The target is subunit D of bacterial DNA polymerase V, or one domain of it, with the sequence: MAAGFPSPADDHLEGKLDLHELMVKRPAATFFCRADGDSMTGAGIHSGDLLVVDRSVQPHDGDIVVATLDGGLTVKTLRKTEDGWELASANPDYPSFPVDPDDGVQIWGVVTFAVSSLTKR

The starting design is an 88-residue minibinder: MTLEERLREIVREAEREYPGLEVALRLEYARRRVYVFIALRRGGRVLPLMFPAYPRDPEKMSEEEIVEAFRGHLRLAIEMLAMLRPQR

Backbone model:
Amino acid sequence: MAAGFPSPADDHLEGKLDLHELMVKRPAATFFCRADGDSMTGAGIHSGDLLVVDRSVQPHDGDIVVATLDGGLTVKTLRKTEDGWELASANPDYPSFPVDPDDGVQIWGVVTFAVSSLTKR
Amino acid sequence: MTLEERLREIVREAEREYPGLEVALRLEYARRRVYVFIALRRGGRVLPLMFPAYPRDPEKMSEEEIVEAFRGHLRLAIEMLAMLRPQR
Repeated sequence: MAAGFPSPADDHLEGKLDLHELMVKRPAATFFCRADGDSMTGAGIHSGDLLVVDRSVQPHDGDIVVATLDGGLTVKTLRKTEDGWELASANPDYPSFPVDPDDGVQIWGVVTFAVSSLTKR
Repeated sequence: MTLEERLREIVREAEREYPGLEVALRLEYARRRVYVFIALRRGGRVLPLMFPAYPRDPEKMSEEEIVEAFRGHLRLAIEMLAMLRPQR
């Protein structure tokens, strides 16, 4: 198609945006799910947000993770403490829970993106 | 067999392998991708997910590669479902 030389304006153009390519680096290890509840609003994650979860990413201190807690899926911040590791909410009304970050049964994967609809309708 | 028929056969295989498992599968075809929505249910546990979309261009991903990727994702989703507590 375009066989011409780039113009000076071309230097400022964003490349093609493909949100799937942007958000999915390791397809075999990636899932999407919906956030449920308000325990992470302090981190900008709201109920109904689309979460991109990558099981190939090693969890580190401060990462947001999907974890099993009391038999349910939840979204929490993984936090290093003096006594080990904990799953913490970004909402002060919720308690923290101890966790082993190497337990792949308990920490299912790292949340790499959250997508919120900002329309109130 | 269409790709959709092949994926639904994989779902039926999984339902036979895991007694009580129910899998709902919805495909949405866009110009360049097939989007995959899935919900698993077993023993009062429910897990709705979306798998990564598959490219429609066979030069990017062959039908056989899609089938194997889907099997892998479904297996992982079933493992995740097993970690959940039953709901009423």

The site includes target strand residues T30, F31, F32, T68, L73 and W108, a largely nonpolar set. Around them lie the target's helical H20, P27 and A28 and its loop residues D18, R55, D70 and G71. The binder meets this surface mainly through its second helix, the loop that follows, and its second and fourth strands. All structures, and the effects inferred for each replacement, are computed rather than measured.

## Round 1: L76R

L76R, in the binder's second helix, is predicted to be damaging relative to the starting design. Leucine rests against target F31. Arginine keeps that contact and adds a hydrogen bond to the backbone of target A28, but brings its positive charge close to target R55. Repulsion may outweigh the new bond, and the starting design remains the incumbent.

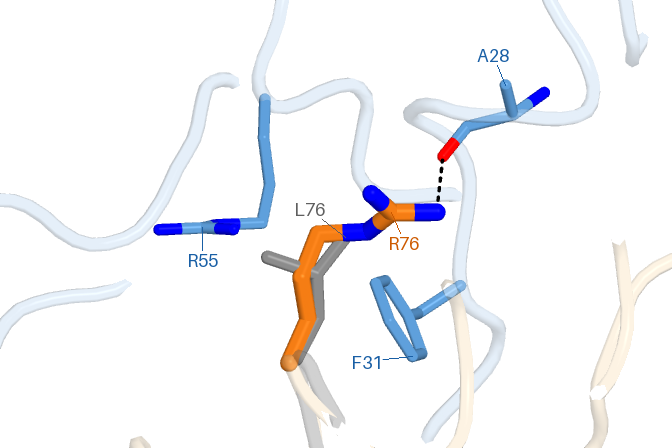
L76R beside target A28, F31 and R55, with the old side chain in gray, the new one in orange and target residues in blue. In every panel, a dashed line is a polar contact in that particular model; only those that persist from model to model count as bonds in the text.

## Round 2: A53S

Predicted binding is reduced by A53S, in the fourth strand. Alanine lies against target H20 and hydrogen-bonds to it through the binder backbone. With serine, the binder cannot be placed reliably, so there are no new contacts to compare. A hydroxyl may be awkward to accommodate so close to the histidine.

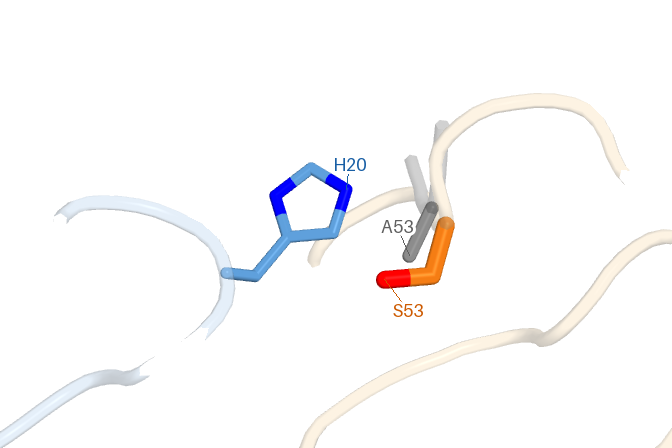
Binder replacement A53S and target H20.

## Round 3: A77V

The modelled interface deteriorates sharply with A77V, in the second helix. Alanine only grazes target F31, and the valine variant yields no dependable binding arrangement. The contacts leave the cause open, although a larger, beta-branched side chain could crowd its neighbours or destabilize the helix.

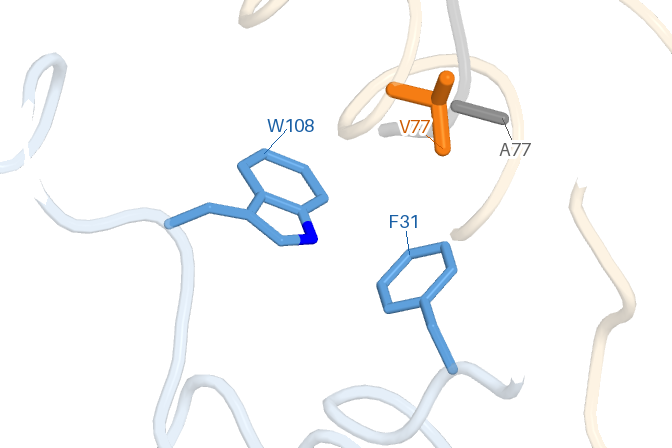
A77V with target F31 and W108.

## Round 4: M80R

M80R, one turn along the same helix, is predicted to be strongly deleterious. Methionine nestles against target L73 and W108, whereas with arginine the binder's position becomes uncertain. A plausible explanation is the cost of burying a charge among these nonpolar side chains.

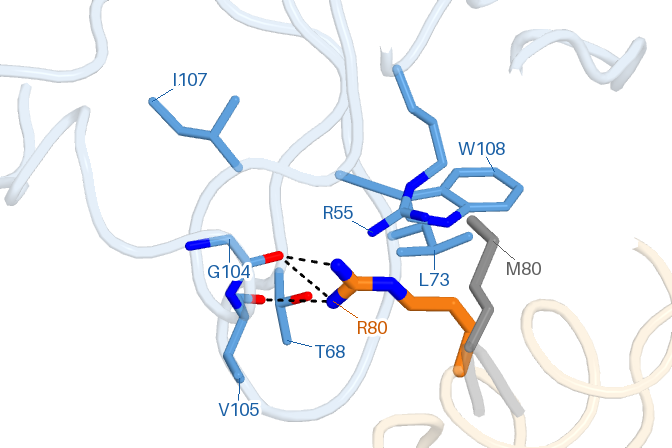
M80R among target residues including T68, L73 and W108.

## Round 5: R85K

R85K, in the loop after the second helix, is predicted to be beneficial. Both residues lie against target G71 and share a backbone-to-backbone hydrogen bond with it. Lysine gives up arginine's bond to the backbone of target D70, while binder R45 gains one to that of target G71. The smaller charged group may let this region settle more favorably. The K85 design becomes the incumbent.

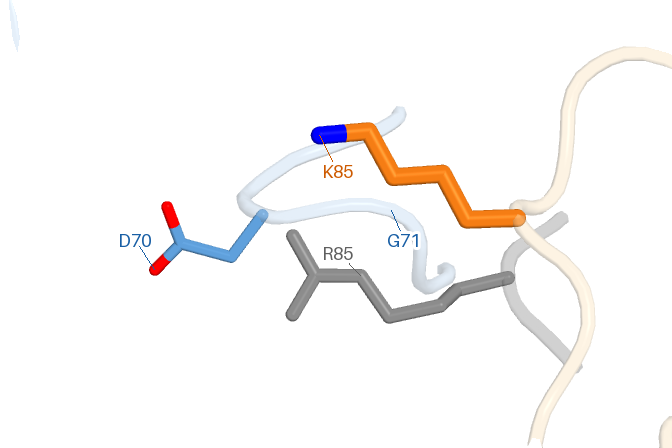
R85K next to target D70 and G71.

## Round 6: M83W

Predicted binding is reduced when M83W is introduced into the new incumbent. Methionine, at the end of the second helix, contacts target T68, V105 and W108. Tryptophan retains two of these partners but trades target V105 for Q106. Its rigid ring probably follows the surface less well than a flexible chain does, and M83 stays.

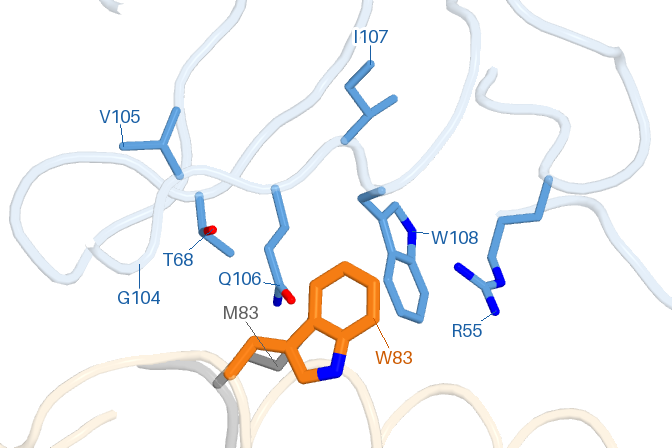
M83W with target residues including T68, V105, Q106 and W108.

## Round 7: R33Y

The modelled interface improves with R33Y, in the second strand. Arginine forms a salt bridge with target D18 and leans on target H20; tyrosine keeps only the latter contact. The binder shifts, allowing its Y35 to touch and hydrogen-bond to target H20, and its M50 to replace L49 against target F31. Hydrogen bonds from binder R45 to target G71 and from binder M50 to target F32 are lost.

Two aromatic rings around the histidine may more than repay these losses, though their effect cannot be separated from the shift. Y33 is carried forward with K85.

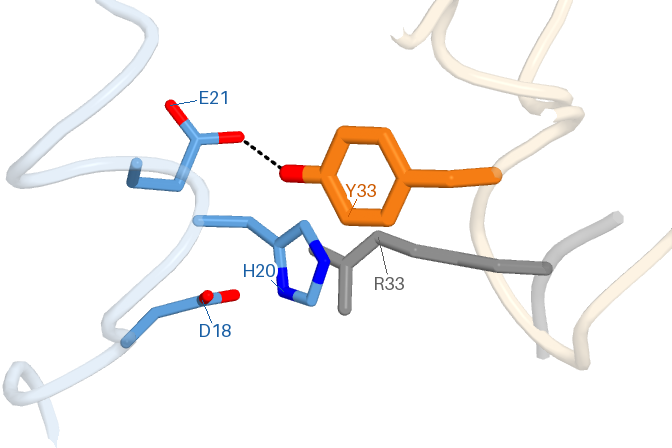
R33Y near target D18, H20 and E21.

## Round 8: K85R

K85R restores the original loop residue and is predicted to be deleterious. In the incumbent, lysine now forms a salt bridge with target D70. Arginine instead hydrogen-bonds to that residue's backbone, while the contacts with target G71 persist. Lysine is thus favored in two backgrounds. Charge pairing may contribute here, but it is absent in round 5, so fit probably matters as well.

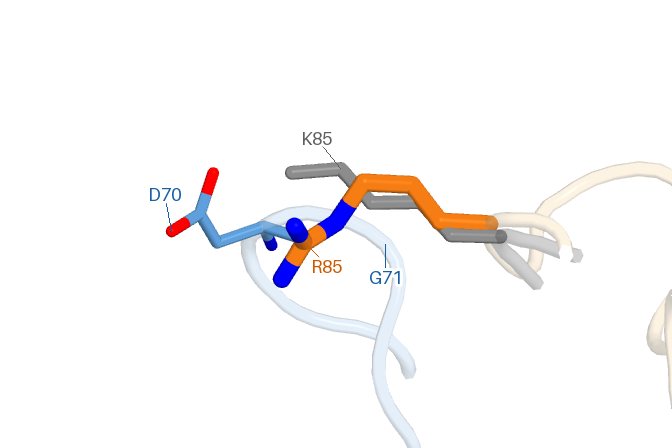
K85R alongside target D70 and G71.

## Round 9: L76I

With L76I, predicted binding is reduced. The incumbent's leucine sits against target R55 and W108, whereas isoleucine contacts target F31 and R55. Binder Y35 also loses its hold on target H20, and the earlier contacts of binder L49 and M50 return. Taken with round 1, this suggests that the helix position depends on leucine's shape as well as its nonpolar character.

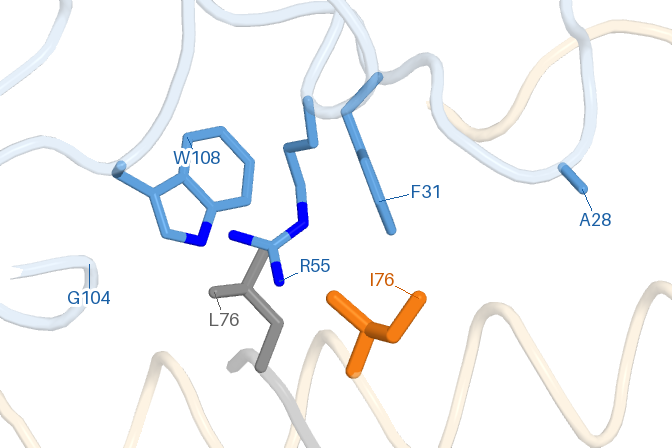
L76I with target residues including F31, R55 and W108.

## Round 10: L47H

L47H, in the third strand, is predicted to be severely damaging. Leucine touches target W108, but histidine finds no consistent partner on the target. The binder moves, separating its Y35 from target H20 and its M50 from target F31, although M50 regains target F32. The more polar side chain appears to remove a hydrophobic support for the incumbent's orientation.

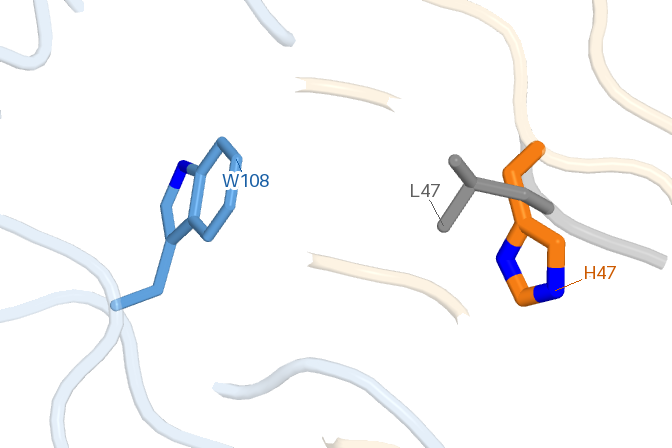
Binder replacement L47H and target W108.

## Round 11: L84M

The modelled interface deteriorates markedly with L84M, in the loop beyond the second helix. Leucine lies over target G72, while methionine reaches target L73 instead. Elsewhere, binder Y35 leaves target H20, and binder M50 exchanges its contact with target F31 for a backbone bond to F32. The local change hardly explains so large an effect, which may reflect these distant rearrangements.

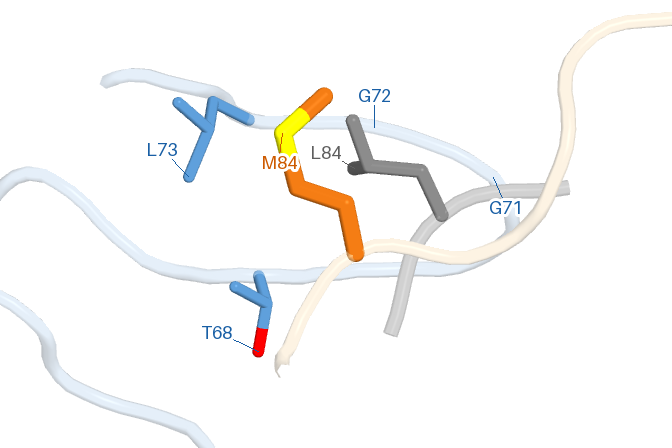
L84M beside target T68, G71, G72 and L73.

## Round 12: H73N

H73N, in the second helix, is predicted to be damaging. Histidine presses against target A28 and hydrogen-bonds to the backbone of target T30. Asparagine offers only a bond to the backbone of target A28. The ring seems to combine reach and surface contact in a way that the smaller amide cannot.

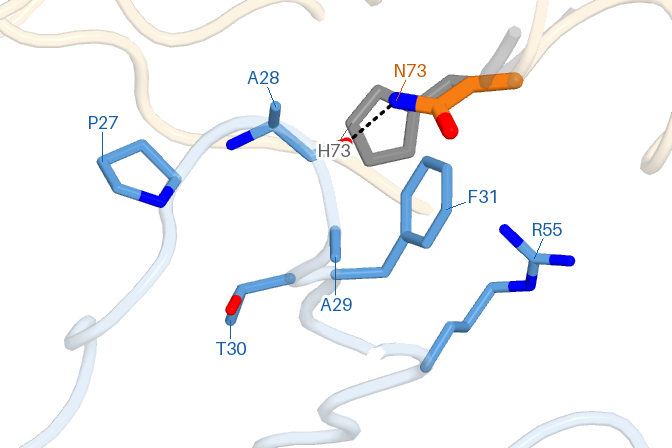
H73N with target P27 through F31 and R55.

## Round 13: Y33E

Predicted binding is greatly reduced by Y33E. Tyrosine's contact with target H20 disappears, and glutamate makes no lasting contact in its place. As the binder shifts, its Y35 also leaves H20, and its R32 loses a salt bridge with target D18. Removal of the ring probably accounts for part of the loss, and a negative charge may be unwelcome near target D18 and E21.

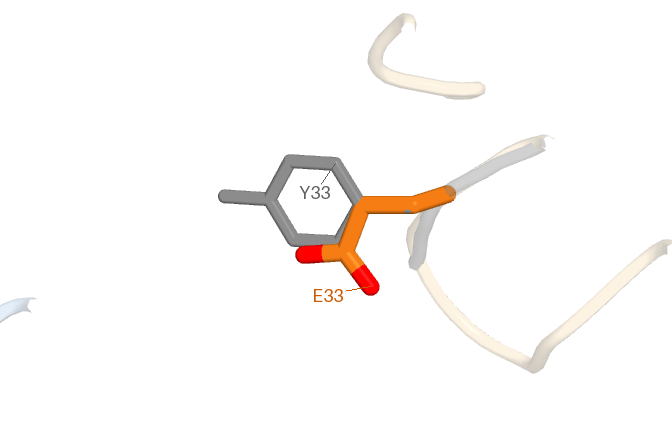
Y33E, with the previous binder superimposed on the new pose and no target residue near enough to be drawn.

## Round 14: Y33Q

Y33Q is predicted to be deleterious, though less so than Y33E. Glutamine merely brushes target H20, where tyrosine makes a fuller contact. The binder again shifts and loses the interactions made by its R32 and Y35. Tyrosine therefore outperforms arginine, glutamine and glutamate, consistent with a preference for an aromatic ring and an added penalty for negative charge.

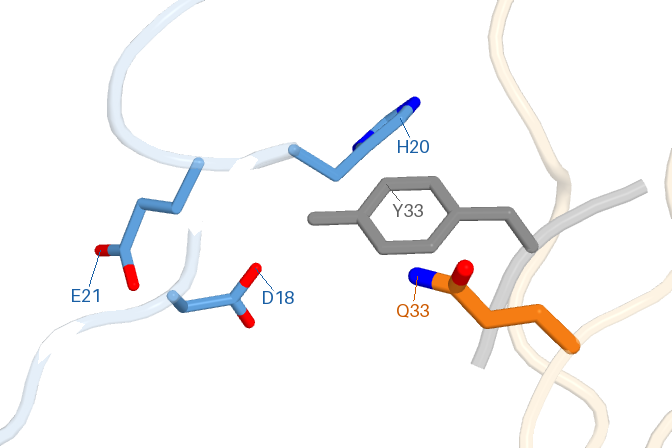
Y33Q near target D18, H20 and E21.

## Round 15: P52M

P52M, in the fourth strand, is predicted to be highly advantageous. In the incumbent, proline only skims target T30 and F31, whereas methionine settles against the F31 ring. Binder M83 also exchanges target V105 for G104. The longer nonpolar side chain probably fills underused space, and removing proline may also suit the strand's backbone. M52 joins Y33 and K85 in the incumbent.

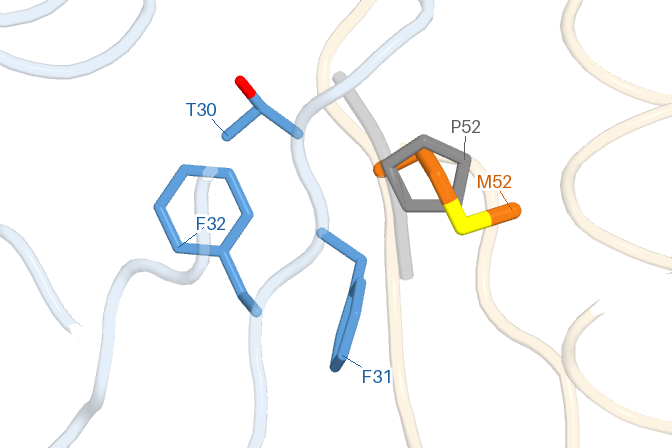
P52M beside target T30, F31 and F32.

## Round 16: Y54K

Y54K, further along that strand, is predicted to be strongly damaging. Tyrosine has only marginal contact with target P27, and lysine gains a hydrogen bond to its backbone. However, binder H73 loses its packing against target A28 and its bond to target T30, and binder E79 parts from target W108. Tyrosine may support the interface indirectly by helping to position the second helix, and it is retained.

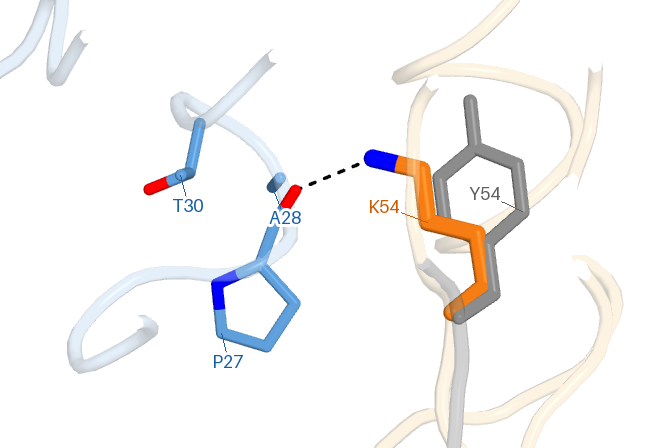
Y54K with target P27, A28 and T30.

## The final design and the target's preferences

The best design comes from round 15 and carries R33Y, P52M and R85K. Its complex is modelled with confidence, and its predicted binding is greatly improved over the start.

Its sequence is: MTLEERLREIVREAEREYPGLEVALRLEYARRYVYVFIALRRGGRVLPLMFMAYPRDPEKMSEEEIVEAFRGHLRLAIEMLAMLKPQR

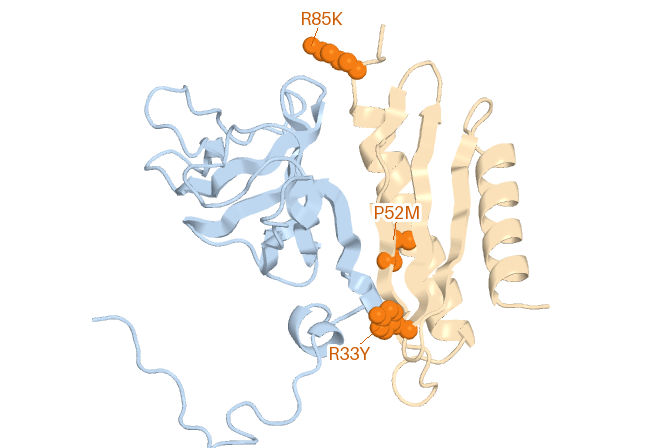
The final complex, with the target in pale blue, the binder in pale orange and the side chains that differ from the start as orange spheres.

The predictions favor a closely fitted nonpolar centre. Binder M50, M52, L76 and M80 gather around target F31, while L76, M80 and M83 cover target W108. Binder F51 pairs its backbone with that of target F32, and binder L84 rests on target G72 and L73. Among the variants tried, the binder does best with flexible methionine at 52, 80 and 83, leucine at 47, 76 and 84, and small alanine at 53 and 77.

At the margins, the predictions favor rings and complementary charges. Binder Y33 meets target H20, binder H73 bonds to the backbone of target A28 and T30, and binder Y54 appears useful despite little direct contact. Binder R32, K60 and K85 pair with target D18, E21 and D70, respectively, with lysine preferred to arginine at 85.

The predictions argue against arginine facing the nonpolar centre or target R55, an acidic residue at binder position 33, and extra bulk at binder positions 53, 77 and 83. They also favor keeping a well-fitted leucine or aromatic ring over exchanging it for a new hydrogen bond.